# Minibinder design against a GNAT family acetyltransferase

A proline set within a helix marks this site on a GNAT family acetyltransferase from Actinomycetes. A 63-residue minibinder lays two helices across it and the surrounding surface. All structures and binding outcomes here come from computer models of the interface, not from measurement.

Target sequence: MSTVIFRTARLSVRPFEPTDAAAAFSMWADPEVCRFTGDEPPGDIDVIIADIPRWQAVAGRGPGCGFWAVTTHDAVFVGDVYVRPAGGPAGEHEVGWHLARHCWGRGYATELAIGAMAHARRGGIERLVALIHPEHAASRRVAEKAGMTFEGLSDRYDPDDPPVAVFAAPPPASAGS

Starting binder: MSEKIKILKKVIKVAQSYLTELLDQLKNGDGDPEELAREARASQNLLGAAREQLEKAKKEAEQ

Here is the predicted structure of the unmutated complex.
């Protein structure tokens, strides 16, 4: 049924499944998880259930794209990770992640960011950014630890929103083929 | 009834209602038809997966 999209040392990344709804709801219902997302916590699991097809549909946006569930290798839900068109300059894609609060402080977000960047590269994505709330120190540190470079604040991705901190993945390693 | 069965029944009910809404939007020309079609296909796949998992869970509960 579900195909593993990629693995890290400790984590498996796969499409969302119907039974992820409860764990995803528990994660998003935590106000600390939502603190820097600009969204209110969902009041009802129905909101999350309606989101699952929207998340699953991201894979149709091109090679390397998706919005995926993250588990430990023994199938315990950890959160989500995504790669999708950024909505700004043509050809630019964004990477992002959210973890259930009990999974924080274990290096999982850095591990996921590195794995997602590698996955995006395999899909032919050359320009990948993380778009991070300027005050979200933990996510900014994750981007730095994953080897991303801060490029400044920008509102070019959504002019109706406040500027975000832009972190760019390093250019592809192979230049001489 | 197990929590898994309860969740799967809820997913089926909510996803069916959402699929109906998406199909109405496509019929009325409301929104981006390519995005709506991708979401509708994903909703159909989610419903199929949820129904299959529900039947398996019911059979396991009969053990």
């Amino acid at each position: 049924m579900s195909t593993v999209i990629f693995r890290t040392a400790r984590l498996s990344v796969r499409p969302f499944e119907p039974t992820d709804a409860a764990a995803a709801f528990s994660m998003w219902a935590d106000p600390e998880v939502c603190r820097f997302t600009g969204d209110e916590p969902p009041g009802d699991i129905d909101v999350i259930i309606a989101d699952i097809p929207r998340w699953q549909a991201v894979a149709g946006r091109g090679p390397g794209c998706g919005f995926w569930a993250v588990t430990t290798h023994d199938a315990v839900f950890v959160g989500d990770v995504y790669v999708r068109p950024a909505g700004g300059p043509a050809g630019e894609h964004e990477v992002g992640w959210h973890l259930a609060r009990h999974c924080w402080g274990r290096g999982y977000a850095t591990e996921l960011a590195i794995g997602a960047m590698a996955h995006a590269r395999r899909g032919g994505i050359e320009r990948l950014v993380a778009l991070i709330h300027p005050e979200h120190a933990a996510s900014r540190r994750v981007a730095e630890k994953a080897g991303m470079t801060f490029e400044g604040l920008s509102d070019r991705y959504d002019p109706d929103d406040p500027p975000v901190a832009v972190f760019a993945a390093p250019p592809p390693a192979s230049a001489g083929s | 009834m197990s929590e898994k069965i309860k969740i799967l029944k809820k997913v089926i009910k909510v996803a069916q209602s959402y699929l109906t809404e998406l199909l109405d939007q496509l019929k009325n020309g409301d929104g981006d038809p390519e995005e709506l079609a991708r979401e509708a296909r994903a909703s159909q796949n989610l419903l199929g997966a949820a129904r299959e998992q529900l039947e398996k869970a019911k059979k396991e509960a009969e053990q």

Each variant is made from the parent, the best design so far, and compared with it. Swaps always refer to binder residues.

Variant 1. The swaps are K10→R, A42→V, A50→P and E52→D. On helix 1, K10 lies against target I45 and I49 and forms a salt bridge with target D46. On helix 2, binder A42 and A50 meet target P53 and P18 respectively, while E52 has no steady contact. For predicted binding, the set is very harmful, and the model cannot place the binder reliably. Proline may distort helix 2, but no single swap can be blamed.

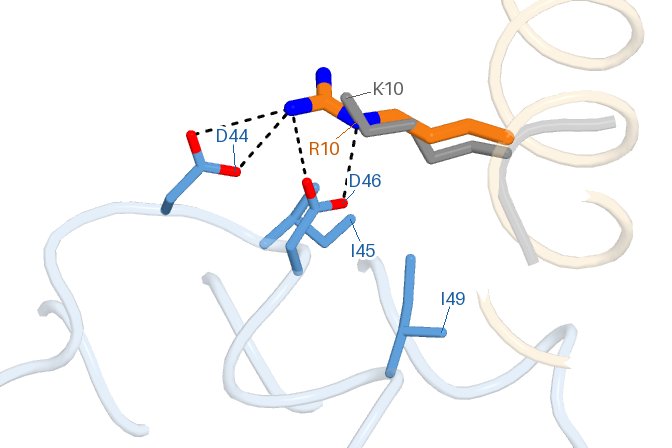
K10→R near target D44, I45, D46 and I49, with the old side chain gray, the new one orange and target residues blue. Each close-up shows one of several predicted models, with close polar atoms joined by dashes; only those that persist from model to model count as bonds in the text.

Variant 2. Y18→F and T20→K both fall in helix 1. Y18 rests on target P53 and R54 and hydrogen bonds to the latter, while T20 has no lasting partner. The pair may render the binder more potent than the parent, by prediction, and is carried forward. F18 keeps both packing contacts, K20 stays free, and binder S43 eases off target P53. The hydroxyl seems dispensable, though neither swap is tested alone.

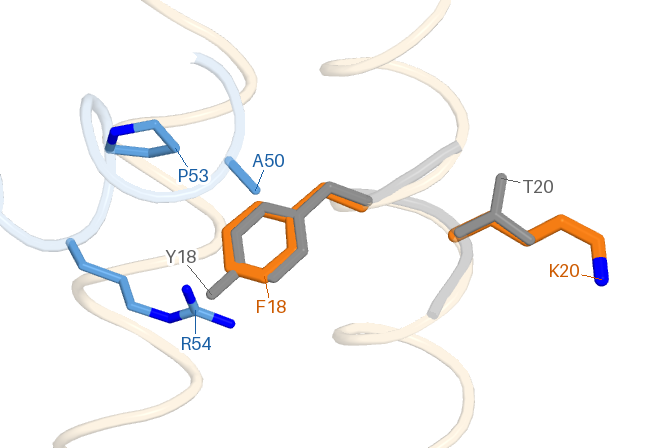
Y18→F and T20→K, shown with target A50, P53 and R54.

Variant 3. This combines L8→Q, K10→W, E35→R and E39→Q. L8 touches target T19, K10 spans target I45, D46 and I49, E35 grazes target R61, and E39 leans on target R54. After these swaps, the binder is expected to hold on far more loosely than the parent does. No dependable bound arrangement emerges. Losing two acids near target arginines could contribute, as could losing the charge at position 10.

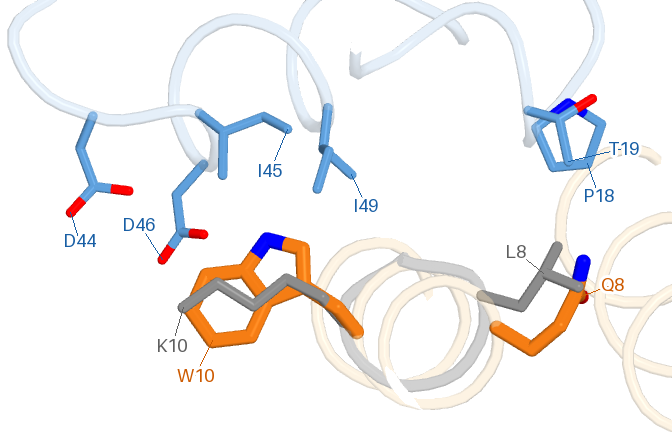
K10→W and L8→Q laid onto the parent's pose, near target T19, I45, D46 and I49.

Variant 4. K10→R alone replaces the lysine that pairs with target D46 and lies along target I45 and I49. Introducing it leaves predicted affinity about unchanged, so the parent stays. R10 keeps the salt bridge and the contact with target I49, though not I45. Either positive side chain appears to serve.

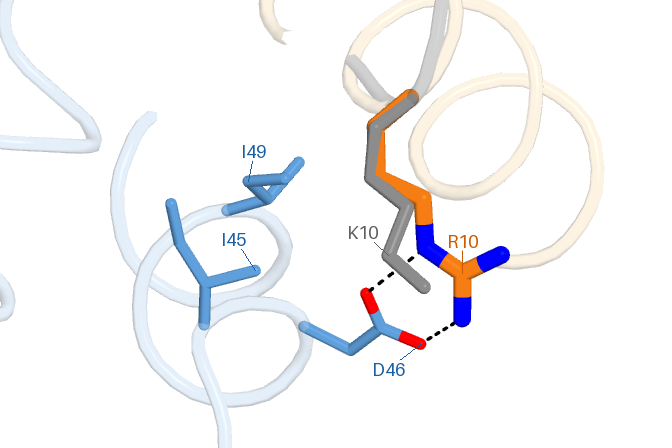
K10→R beside target I45, D46 and I49.

Variant 5. I7→L and L8→V come with E39→V and S43→G. I7 brushes target P18, A22 and I45, L8 meets target T19, E39 meets target R54, and S43 just reaches target P53. For binding, the combination is computed to be very damaging, and the binder's placement becomes uncertain. Glycine and valine are relatively poor helix formers, so the helices themselves may suffer.

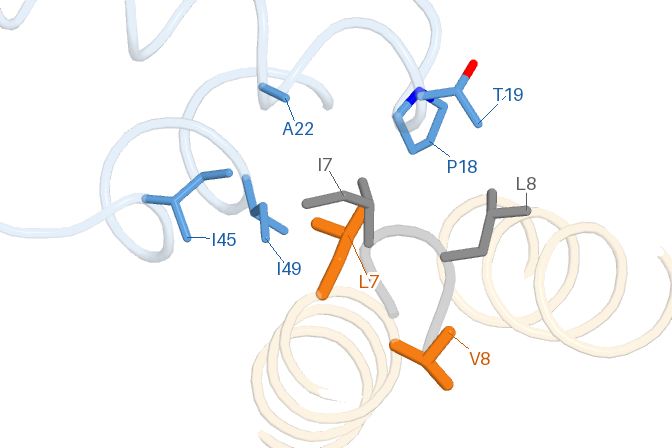
I7→L and L8→V with target P18, T19, A22, I45 and I49.

Variant 6. R38→M changes a helix 2 arginine that lies against target G60 and R61, close to the latter's positive charge. The swap may make the binder less potent than the parent, according to the model, and is dropped. M38 touches only target G60. Removing the like charge apparently does not repay the loss of arginine's reach or polar tip.

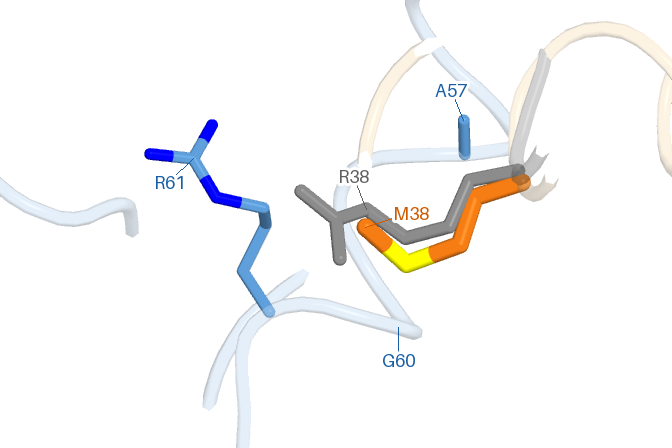
R38→M near target A57, G60 and R61.

Variant 7. The swaps are K10→R, S43→T, Q53→M and E62→A. K10 contacts target I45, D46 and I49, S43 skims target P53, Q53 sits on target P18, and E62 has no steady partner. Afterward, the modelled binder holds on more tightly than the parent does, and all four are kept. R10 retains target D46 and I49, T43 settles onto target P53, M53 covers target P18 and T19, and A62 stays free. Since K10→R alone is neutral, the added packing by T43 and M53 is a plausible source of the gain.

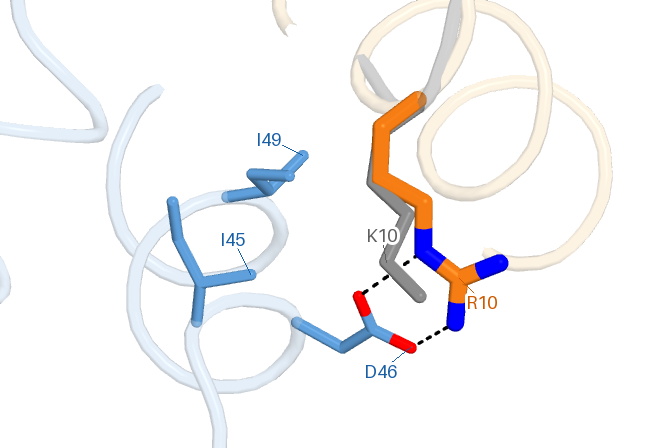
K10→R with target I45, D46 and I49.

Variant 8. R38→H replaces the arginine that now rests on target G60, near target R61. Introducing histidine sharply decreases predicted affinity. H38 still touches target G60, but binder E39 loses its contact with target R54. As with methionine, a shorter, largely uncharged side chain seems a poor substitute, although the contacts hardly explain so large a drop.

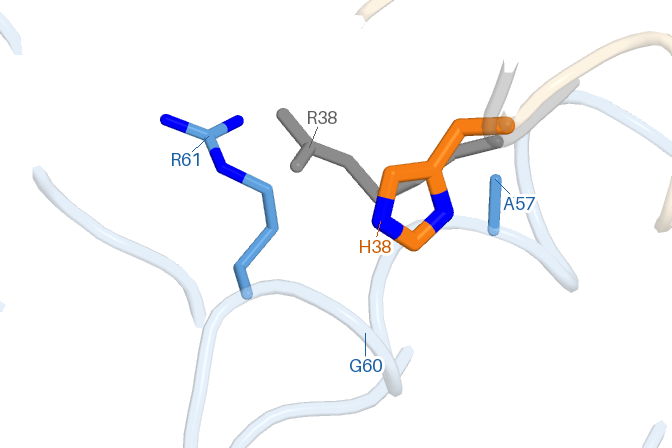
R38→H beside target A57, G60 and R61.

Variant 9. Helix 1 takes R10→A, V14→A, F18→R and Q25→A. R10 and V14 both engage target D46 and I49, F18 covers target A50, P53 and R54, and Q25 makes no regular contact. For predicted binding, these swaps are highly detrimental. The binder shifts: A14 keeps only target I49, A10 scarcely reaches it, and R18 and A25 have no stable partners. Losing the salt bridge and aromatic packing together probably loosens this helix.

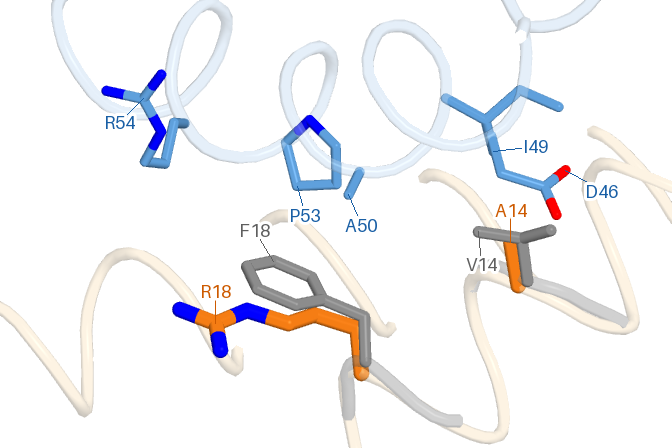
V14→A and F18→R with target D46, I49, A50, P53 and R54.

Variant 10. L46→P alters the helix 2 leucine that sits among target P18, I52 and P53. The prediction is that this renders the binder far less potent than the parent. The model finds no convincing complex. Proline likely does double damage, removing a side chain that spans both target prolines and breaking the helix's backbone hydrogen bonding.

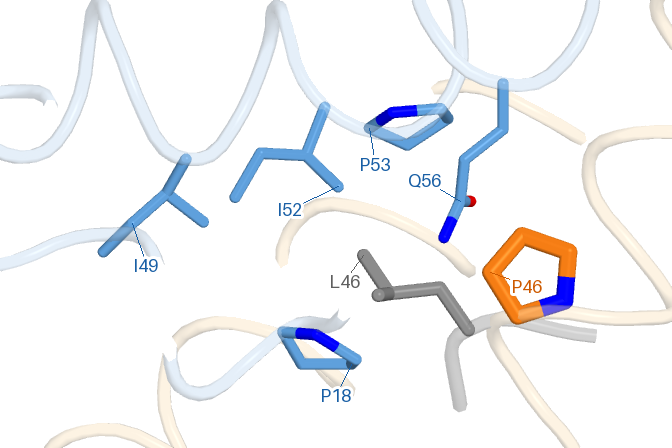
L46→P among target P18, I49, I52, P53 and Q56.

Variant 11. V11→L is paired with T43→F. V11 fits against target P18 and I49, and T43 against target P53. With both swaps, the binder is predicted to grip much more loosely than the parent, and it has no well-defined position. Both replacements are larger, so either may crowd the interface.

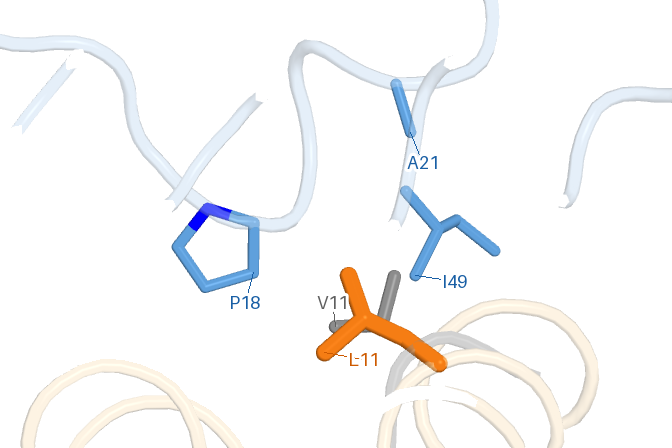
V11→L near target P18, A21 and I49.

Variant 12. A50→H replaces the binder alanine whose methyl group meets target P18. Introducing it greatly lowers computed affinity and leaves the binding geometry unresolved. Helix 2 probably passes too close to the target here to admit a ring.

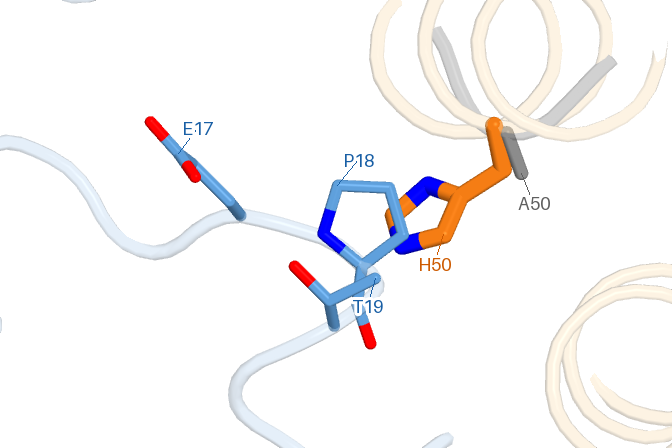
A50→H laid onto the parent's pose, with target E17, P18 and T19.

Variant 13. E39→D shortens the helix 2 acid that lies against target R54. For modelled binding, the swap is harmful. D39 makes only glancing contact with target P53, R54 and A57. The charge is the same, which points to glutamate's extra length, or its greater helix preference, as the useful feature.

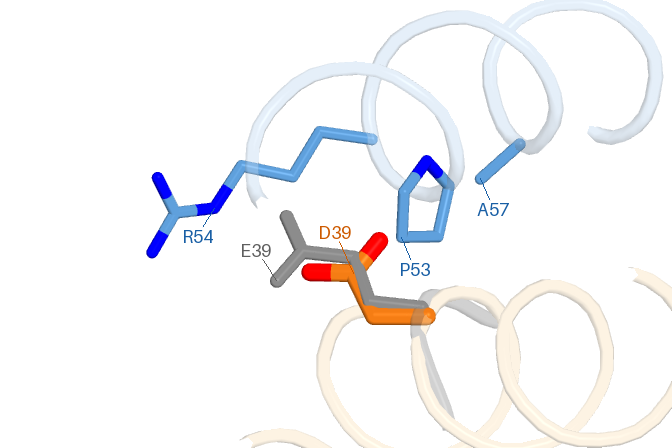
E39→D beside target P53, R54 and A57.

Variant 14. I7→L changes the branching of a helix 1 residue that currently touches target A22. By prediction, it may render the binder more potent than the parent, and this variant becomes the new parent. L7 lies against target T19 instead, where leucine's shape seems to fit well. The same swap appears in variant 5, whose other changes probably mask its value.

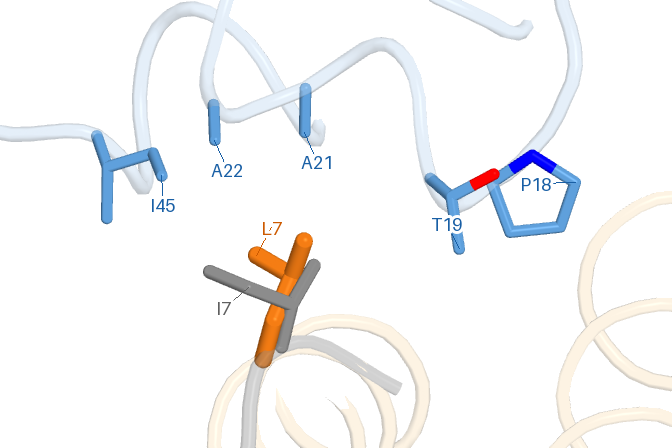
I7→L with target P18, T19, A21, A22 and I45.

Variant 15. V14→T puts a hydroxyl in place of a methyl on a residue touching target D46 and I49. After the swap, the binder is expected to hold on about as tightly as the parent does, and valine stays. T14 keeps both contacts and hydrogen bonds to target D46, while binder R10 gains target I45. The new bond may only offset the cost of taking polar groups out of water.

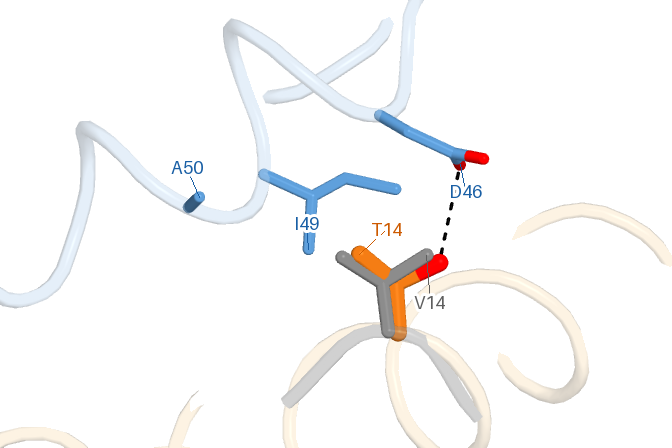
V14→T near target D46, I49 and A50.

Variant 16. R10→Y replaces the arginine that forms a salt bridge with target D46. Introducing tyrosine strongly decreases predicted affinity. Yet Y10 lies against target I45, D46 and I49 and hydrogen bonds to that aspartate, binder E39 gains a salt bridge with target R54, and M53 reaches target T19. These added contacts do not explain the result, which suggests that positive charge at position 10 matters more.

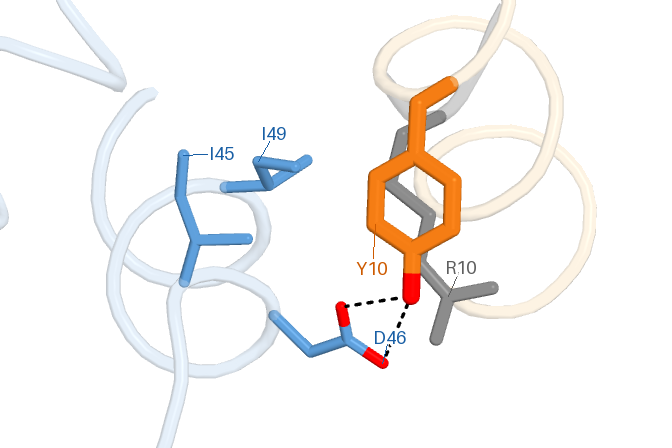
R10→Y beside target I45, D46 and I49.

Variant 17. L7→Q puts an amide where leucine rests on target T19. For binding, the swap is predicted to be unfavorable. Q7 only grazes target A22, and binder K4 also loses its contact with target T19. This patch appears to prefer a nonpolar partner.

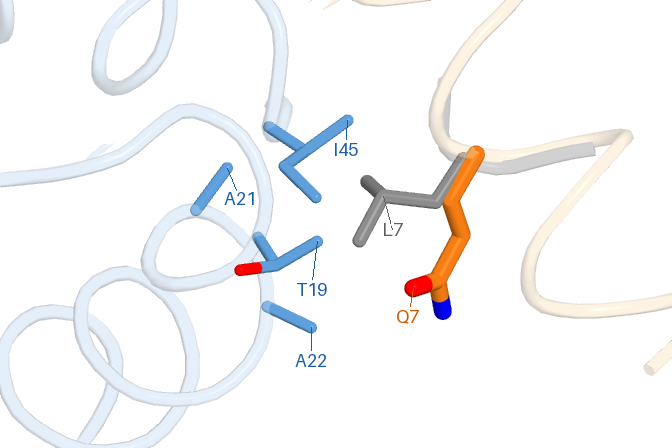
L7→Q with target T19, A21, A22 and I45.

Variant 18. A42→S and A50→R change two binder alanines, the first against target P53 and A57 and the second against target P18. Together they may render the binder far less potent than the parent, according to the model, which gives no trustworthy placement. Crowding by arginine would agree with variant 12, but serine's share cannot be separated.

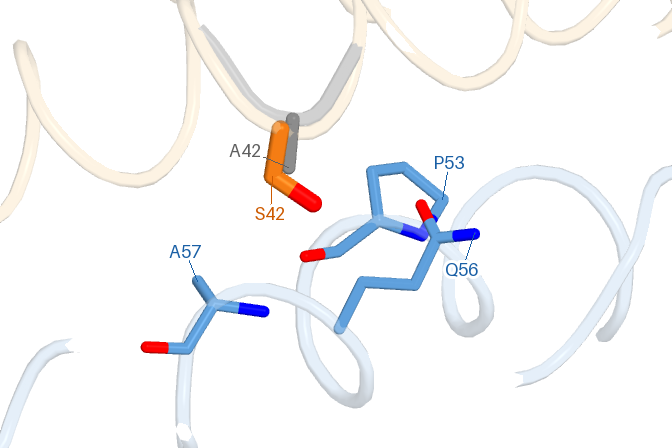
A42→S laid onto the parent's pose, near target P53, Q56 and A57.

The best design is variant 14, which carries I7→L, K10→R, Y18→F, T20→K, S43→T, Q53→M and E62→A. It is predicted to bind far better than the starting binder, and its interface is modelled with confidence.

Final binder: MSEKIKLLKRVIKVAQSFLKELLDQLKNGDGDPEELAREARATQNLLGAAREMLEKAKKEAAQ

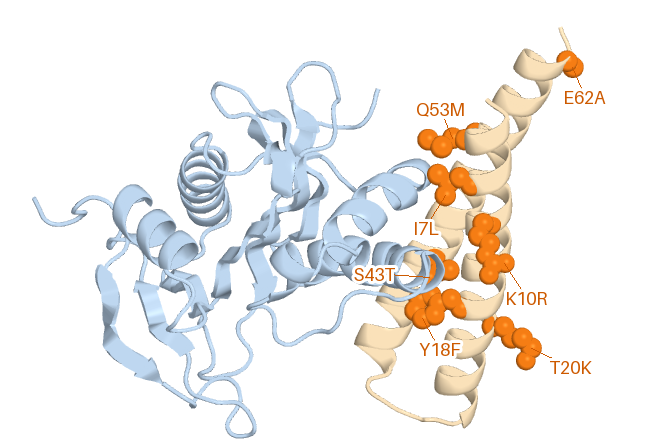
The final complex, with the target pale blue, the binder pale orange and side chains that differ from the start as orange spheres.

The predictions favor close, mostly nonpolar packing around target P18 and P53. Binder L46 spans both prolines. Binder A49, A50 and M53 gather around target P18, while binder F18, A42 and T43 surround target P53. Along helix 1, leucine is the best residue tried at position 7, joining K4 and L8 on target T19, and V11 and V14 cover target I49, with threonine an even trade at 14. The preferences at binder positions 8, 11, 18, 42, 43 and 53 are less certain because they come only from combined swaps.

Among the binder's charged positions, the predictions favor lysine or arginine at 10 for target D46, glutamate over aspartate at 39 for target R54, and arginine at 38 against target G60, despite the nearby target R61. They disfavor proline in helix 2, bulk at position 50, a polar side chain at 7, and giving up the positive residue at 10 or 38.